The surface this nanobody covers on its target, a bacterial ASCH domain-containing protein, is mostly loops with a short stretch of strand. It mixes arginines and acidic residues with tryptophans and other nonpolar side chains.

Target sequence: MKALSVVTHAGELICSGKKTLEIRRWLPEEIPLIDLAIVQNQHRLSMERPTDEEGMVVAVVDVCCVREWDREDAESACSQWDSGWYAWELENIRVVRGKFKAPAKRRIYSIDIDYETLSFTEHYQKK

Starting nanobody: QVQLVETGGGLVQAGGSLRLSCAASGNIFRIYEMGWFRQAPGKQRELVAAITSNGRTNYADSVKGRFTISRDNTKGSVYLQMNSLKPEDTAVYYCAADVLTPTGGLTFYWGRGTQVTVSS

In silico complex, binder last:
Amino acid sequence: MKALSVVTHAGELICSGKKTLEIRRWLPEEIPLIDLAIVQNQHRLSMERPTDEEGMVVAVVDVCCVREWDREDAESACSQWDSGWYAWELENIRVVRGKFKAPAKRRIYSIDIDYETLSFTEHYQKK
Amino acid sequence: QVQLVETGGGLVQAGGSLRLSCAASGNIFRIYEMGWFRQAPGKQRELVAAITSNGRTNYADSVKGRFTISRDNTKGSVYLQMNSLKPEDTAVYYCAADVLTPTGGLTFYWGRGTQVTVSS
């Protein structure tokens, strides 16, 4: 599966359905990103440690729209607004049941997990 | 956004010294970590040294005791003092910065690089 890593607090907010926007300075190379795994960091990445081997797959999402964010997006992003960033709209949020370890890395990368091996406890749909 | 500009590269004899500088510009107030990487022809880019905003440093084993990283948070600048240079230190040196996102993640930036050539 393709994956995007997030910090622990952001991952929890995605899984609760409160966070529906992920804020990045960069655009993905392609849209849509279907069945994008959300890997929650255990440790903050660094230049010495660019991979966190203790990451967890916490959710699977679709990203069909990436746009410049505005002040009204701050609540859905669960963040303070600042100019010059992109909002990645998180759709079809599927919360993963159980614990699935995967490395957390920068940007979009591949993980060795098949979607069909996952099961889900919650599912947040766009109405 | 952050832009990174390296200066101070050049030609130097083995055993000599160089000091690299990197100036960050743009939205520099969220820079969490700065560092130096290097890439020799035909090799992978490798971390040389890194420094966090609170002054924690890390060095590659091959440069420990010879290179010193330092940082001026108010200028958004990072420096690499390179002493006792060896021909194997010959590479393009890249400045790098990790910047906190609004959601507490990181965005990574590269400089253009500066050539360091150590002659025997």

Numbering runs sequentially along each chain, not by an antibody scheme. Residues belong to the binder unless marked as the target's. All structures are computer models, and the effects on binding are predicted from them, not measured. Each variant is built on, and compared with, the best design so far.

Problem: Gly35 grazes target Met47, Asn58 rests on target Glu48, and Leu106 lies against target Arg44. In CDR3, Pro102 contacts target Ile23, Trp69 and Trp85, and its backbone hydrogen-bonds to target Ser79. Would Gly35Arg/Asn58Ser/Pro102Tyr/Leu106Phe hurt how this binder sticks?

Solution: Yes, it is predicted to hurt badly. No reliable pose emerges, so the new contacts are unknown. Bulky replacements for glycine and proline may crowd the interface.

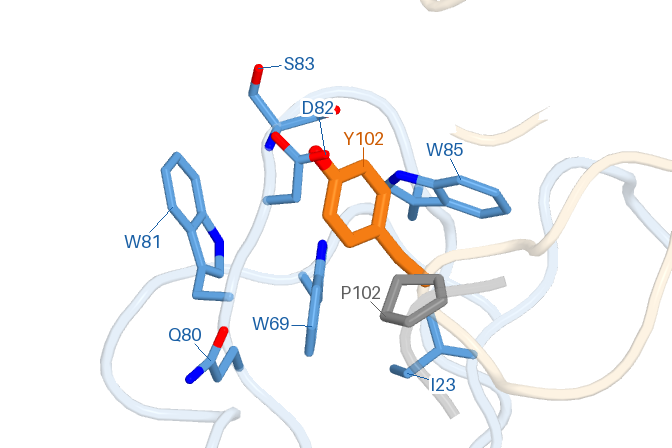
Pro102Tyr overlaid on the earlier pose, with the old side chain gray, the new one orange, and target residues including Ile23, Trp69 and Trp85 blue. Here and below, any dashes link polar atoms that lie close in one sampled model; some don't hold up in repeat predictions, and the text doesn't count them.

Problem: Elsewhere in Pro102's loop, Val99 has no stable partner, while Phe108 lies against target Met47 and Arg106. Does Val99Ile/Pro102Val/Phe108Asp gain or lose affinity?

Solution: It loses predicted affinity, and its placement is uncertain. Valine is nonpolar but lacks the ring with which proline may hold CDR3 in shape.

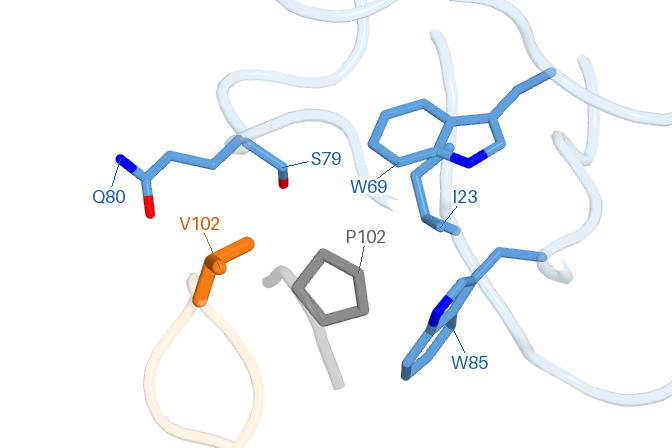
Pro102Val beside target Ile23, Trp69, Ser79 and Trp85.

Problem: In CDR1, Phe29 makes no lasting contact and Met34 brushes target Met47. In CDR3, Thr101 leans on target Trp85, and Gly104 skims target Val7 and Arg44. Which way does affinity move with Phe29Asp/Met34Tyr/Thr101His/Gly104Ser?

Solution: Downward, by prediction, with no dependable structure to explain it. Position 34 usually faces a nanobody's core, where tyrosine might fit poorly.

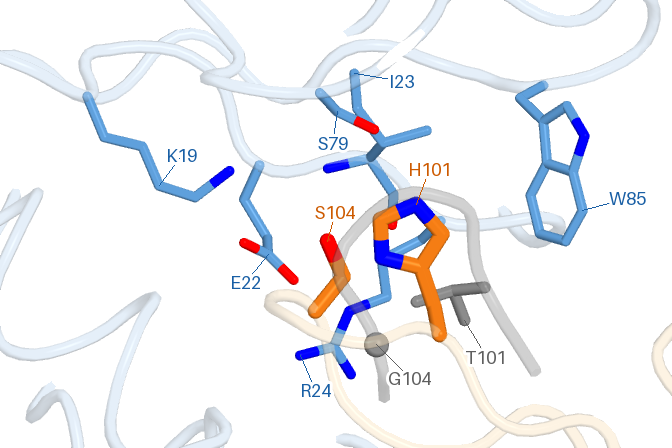
Gly104Ser and Thr101His overlaid on the earlier pose, near target Ile23, Arg24 and Trp85.

Problem: Asp98 in CDR3 forms a salt bridge with target Arg106. Thr101, Thr103 and Leu106 meet target Trp85, Ile23 and Arg44, respectively. Is binding lower or higher after Asp98Trp/Thr101Val/Thr103Phe/Leu106Tyr?

Solution: Much lower in the model, which cannot place the variant securely. Removing the charge that pairs with target Arg106 and adding aromatic bulk could both contribute.

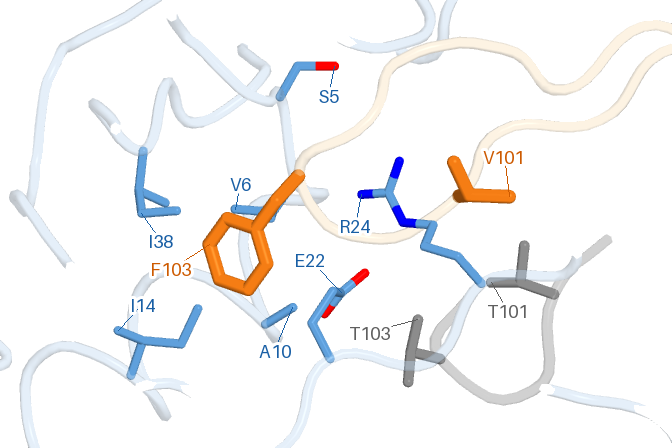
Thr103Phe and Thr101Val overlaid on the earlier pose, with target Val6, Glu22 and Arg24.

Problem: Thr101 and Pro102 sit side by side against target Trp85. Does Thr101Ile/Pro102Met raise, lower or preserve binding?

Solution: It lowers predicted binding sharply and leaves the pose unresolved. Greasy side chains alone seem insufficient here, perhaps because the loop needs proline's stiffness.

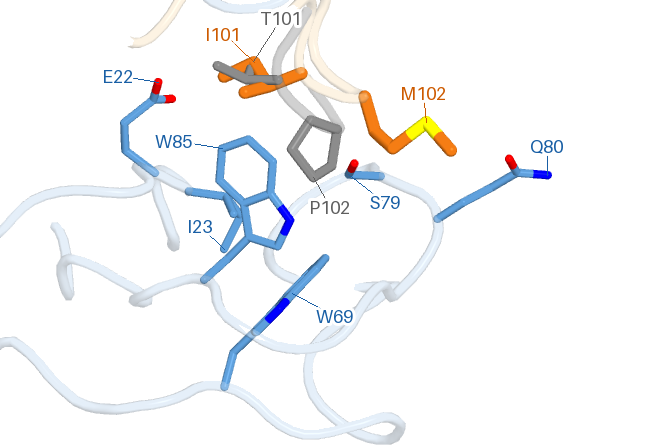
Pro102Met and Thr101Ile near target Ile23, Trp69 and Trp85.

Problem: Leu100 lightly touches target Arg44 and Trp85. Asn58 meets target Glu48, Pro102 the target's tryptophans, and Phe108 target Met47 and Arg106. Would Asn58Ser/Leu100Ile/Pro102Lys/Phe108Glu hurt binding?

Solution: Yes, it is expected to hurt. The contacts cannot be trusted, but a charged lysine plausibly suits proline's nonpolar surroundings poorly.

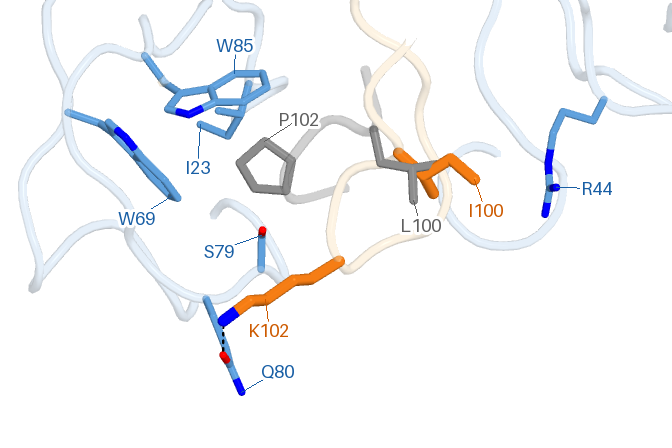
Pro102Lys and Leu100Ile with target Arg44, Trp69 and Trp85.

Problem: Thr107 grazes target Arg25 and Trp85, while Pro102 and Phe108 have the contacts just described. Does Pro102Lys/Thr107Ser/Phe108Ile gain or lose affinity?

Solution: It loses a great deal of computed affinity, with no convincing pose. Every variant replacing Pro102 has fared worse, which suggests that it matters, although it is never swapped alone.

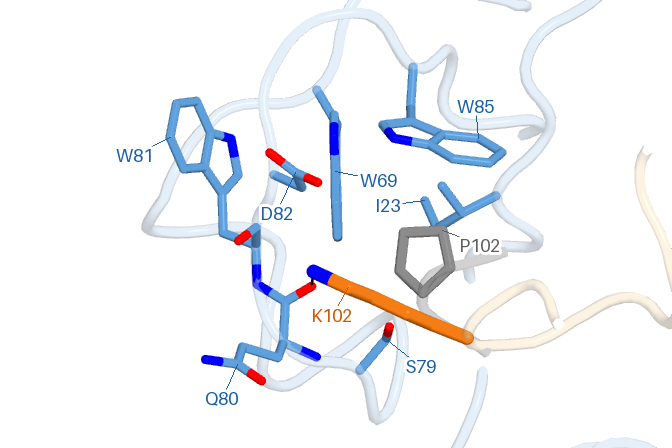
Pro102Lys among target Ile23, Trp69, Ser79 and Trp85.

Problem: In CDR1, Asn27 only brushes target Arg25, as Gly35 does target Met47. Which way does affinity move with Asn27Gly/Gly35Ala?

Solution: Steeply downward, the model predicts, without settling on a pose. Such faint contacts do not explain the drop. Position 35 may have no room for a side chain, which would also fit the earlier arginine variant.

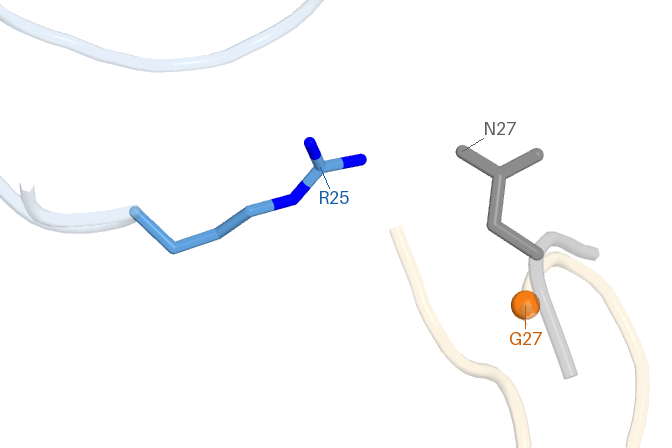
Asn27Gly overlaid on the earlier pose beside target Arg25.

Problem: Leu100 skims target Arg44 and Trp85, and Thr107 skims target Arg25 and Trp85. Is binding lower or higher after Leu100Glu/Thr107Gly?

Solution: Predicted binding is far lower, so the starting nanobody remains the best design so far. No trustworthy pose shows why. Losing a nonpolar side chain and adding a flexible glycine might loosen CDR3.

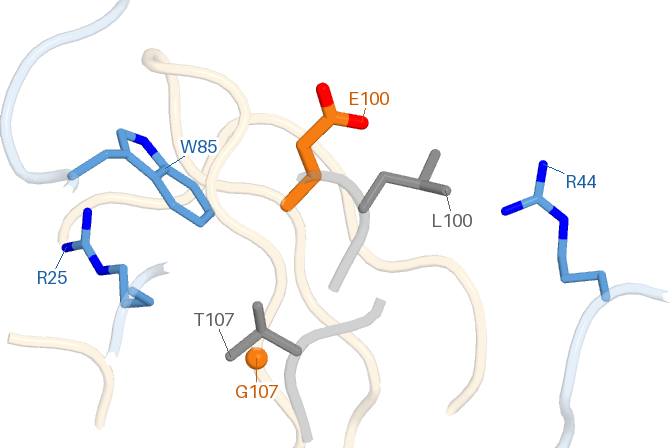
Leu100Glu and Thr107Gly overlaid on the earlier pose, with target Arg25, Arg44 and Trp85.

Problem: In CDR2, Ala50 rests on target Met47 and Asn58 on target Glu48. Gly104 grazes target Val7 and Arg44, and Phe108 contacts target Met47 and Arg106. Does Ala50Arg/Asn58Ala/Gly104Asp/Phe108Asp make the binder less effective?

Solution: No, it is predicted to be far more effective, and all four swaps carry forward. Arg50 forms a salt bridge with target Glu48, which Ala58 scarcely touches. Asp104 makes a salt bridge and a backbone hydrogen bond with target Arg44. Asp108 pairs with target Arg107 while its backbone bonds to target Arg25. Asp98 takes over from Glu33 in hydrogen-bonding to the backbone of target Met47.

Matching charges probably drives the gain, though no swap is isolated. Phe108Asp also appeared in a losing variant, so its companions matter.

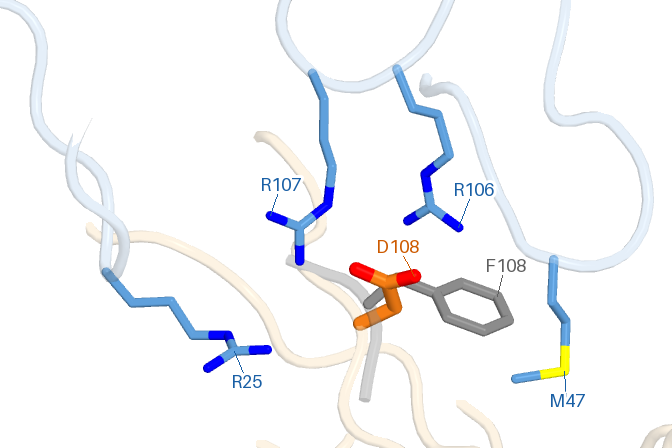
Phe108Asp with target Arg25, Met47, Arg106 and Arg107.

Problem: Tyr32, Ala58 and Ala96 now only brush target Arg44, Glu48 and Met47, respectively. Asp98 engages target Ser46, Met47 and Arg106. Does Tyr32Phe/Ala58Arg/Ala96Thr/Asp98Gln raise, lower or preserve binding?

Solution: It greatly lowers modelled binding, and the placement becomes unreliable. Neutral glutamine cannot keep the salt bridge to target Arg106, a likely cost shared with the earlier tryptophan.

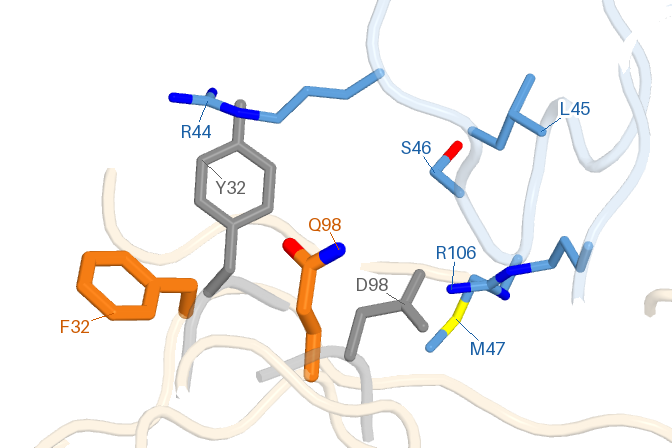
Asp98Gln and Tyr32Phe overlaid on the earlier pose, near target Arg44, Met47 and Arg106.

Problem: Phe29 has no steady partner, Thr101 leans on target Trp85, and Gly105 just reaches target Val7. Would Phe29Lys/Thr101Leu/Gly105Leu hurt binding?

Solution: No, it is predicted to help, and these swaps are kept. Leu101 spans target Ile23 and Trp85, and Leu105 settles against target Val7 and Arg24. The backbone of Leu106 gains a hydrogen bond to target Arg106, while some packing elsewhere lapses, including Pro102 against target Ile23. Lys29 finds no steady partner, so the leucines' added coverage is the likelier cause.

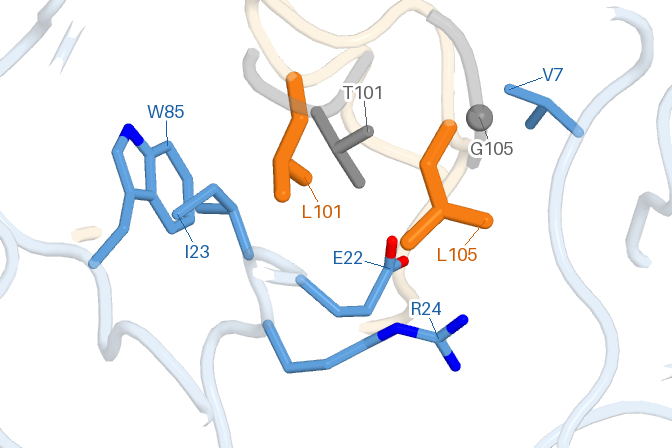
Thr101Leu and Gly105Leu with target Val7, Ile23, Arg24 and Trp85.

Problem: Arg50 touches target Met47 and pairs with target Glu48, while Val99 grazes target Trp85. Leu105 contacts target Val7 and Arg24, and Thr107 rests on target Arg25. Does Arg50Lys/Val99Tyr/Leu105Ile/Thr107Gln gain or lose affinity?

Solution: It loses heavily in predicted affinity and has no firm pose. Lysine keeps the charge and isoleucine the greasiness, so altered shape may matter, or the larger residues at 99 and 107 may crowd the loop.

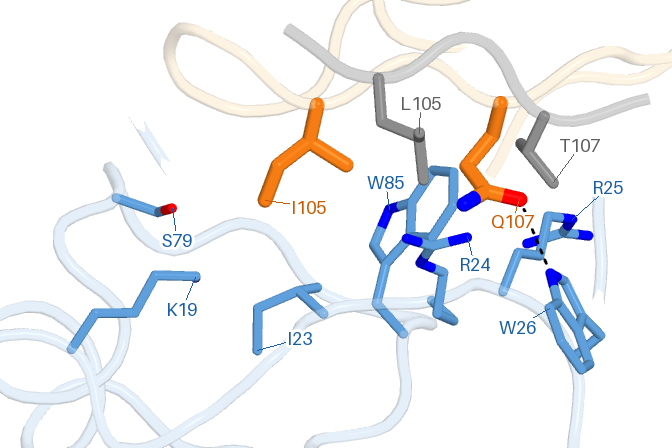
Thr107Gln and Leu105Ile near target Arg24, Arg25 and Trp85.

Problem: Asn54 in CDR2 makes no lasting contact, whereas Leu101 lies across target Ile23 and Trp85. Which way does affinity move with Asn54Gly/Leu101Thr?

Solution: Downward, according to the model. Thr101 keeps target Trp85 but misses target Ile23, and Leu105 slips off target Val7. Gains elsewhere, including a hydrogen bond from Thr103 to target Glu22, apparently do not compensate. Since Gly54 also lacks a partner, this reversal points to leucine's value at 101.

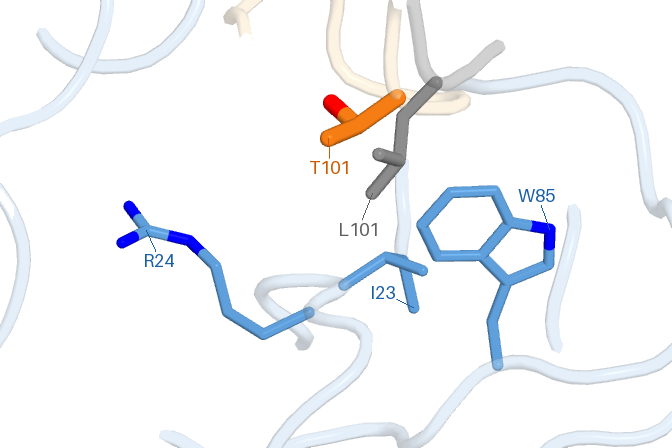
Leu101Thr beside target Ile23, Arg24 and Trp85.

Problem: Tyr32 grazes target Arg44, Asp104 forms a salt bridge with it, and Leu101 covers target Ile23 and Trp85. Is binding lower or higher after Tyr32Val/Leu101Asn/Asp104Glu?

Solution: Far lower, by prediction. Val32 has no steady contact, and Asn101 retains only target Trp85. Glu104 keeps the backbone bond to target Arg44 but loses the salt bridge, while Thr107 and Asp108 lose contacts with target Arg25. Glutamate may be too long here, and asparagine too polar to stand in for leucine.

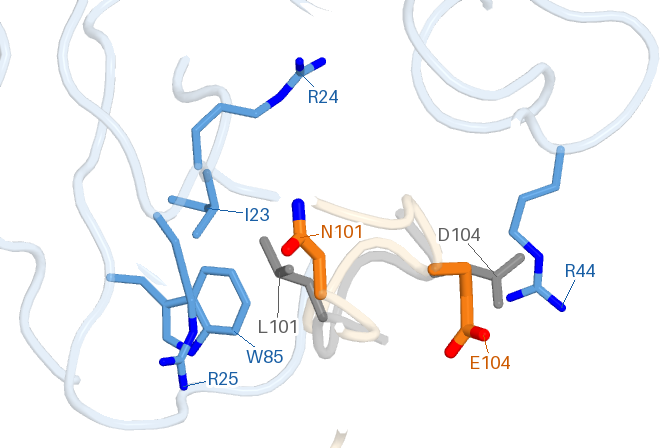
Leu101Asn and Asp104Glu with target Ile23, Arg44 and Trp85.

Problem: Leu100 brushes target Arg44, and Leu101 meets target Ile23 and Trp85. Asp108 engages target Arg25, Arg106 and Arg107, and Tyr109 lies against target Arg25. Does Leu100Ile/Leu101Glu/Asp108Ile/Tyr109Leu make the binder less effective?

Solution: Yes, it is predicted to be much less effective. Glu101 gains a salt bridge to target Arg25 but loses target Ile23. Ile108 trades aspartate's contacts for target Met47, and Ile100 and Leu109 make only glancing contact. Arg56 replaces Arg50 in pairing with target Glu48, and Pro102 loses its bond to target Ser79. The new charge pairs seem unable to repay such widespread disruption.

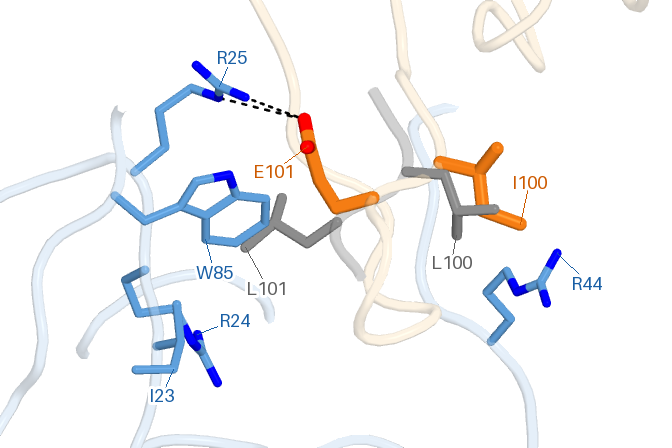
Leu101Glu and Leu100Ile near target Ile23, Arg25, Arg44 and Trp85.

Problem: In CDR1, Tyr32 skims target Arg44 and Glu33 rests against target Met47. Does Tyr32Asp/Glu33Thr raise, lower or preserve binding?

Solution: It raises predicted binding, and both swaps are kept. Asp32 has no stable partner, Thr33 still meets target Met47, and Arg50 loses its contact with that methionine. These contacts do not explain the gain. One possibility is that removing Glu33 eases repulsion from target Glu48.

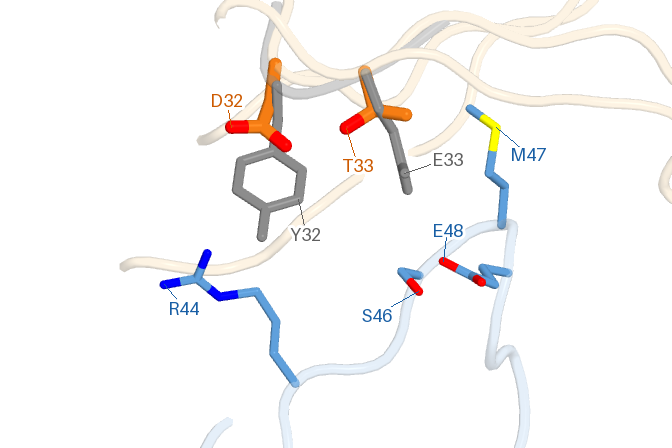
Glu33Thr and Tyr32Asp with target Arg44, Ser46, Met47 and Glu48.

The best design overall carries Phe29Lys/Tyr32Asp/Glu33Thr/Ala50Arg/Asn58Ala/Thr101Leu/Gly104Asp/Gly105Leu/Phe108Asp. Its interface is confidently modelled, and it is predicted to bind far better than the starting nanobody.

Final sequence: QVQLVETGGGLVQAGGSLRLSCAASGNIKRIDTMGWFRQAPGKQRELVARITSNGRTAYADSVKGRFTISRDNTKGSVYLQMNSLKPEDTAVYYCAADVLLPTDLLTDYWGRGTQVTVSS

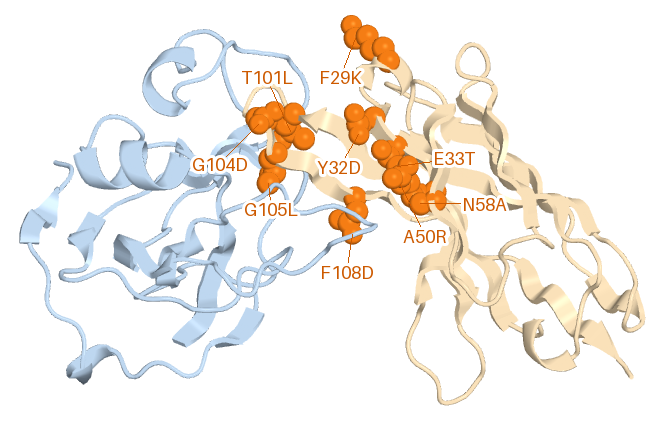
The whole final complex, with the target pale blue, the binder pale orange, and side chains that differ from the start as orange spheres.

The predictions favor a binder whose CDR3 carries most of the interface and answers the target's arginines with short acids: Asp98 for target Arg106, Asp104 for target Arg44, and Asp108 for target Arg107. Outside that loop the charges reverse, with Arg50 pairing with target Glu48 and Arg30 with target Asp82.

They also favor well-fitted nonpolar side chains: Leu101 across target Ile23, Arg24 and Trp85, Pro102 against target Trp69 and Trp85, and Leu105 on target Val7 and Arg24. Thr33 and framework Phe37 give target Met47 uncharged neighbors, while Thr107 and Tyr109 lie against target Arg25.

The changes to avoid appear to be replacing Pro102, removing the charge at 98 or 108, lengthening Asp104, putting a polar residue at 101, and enlarging Gly35. Because every variant combines several swaps, each preference is an inference from modelled combinations.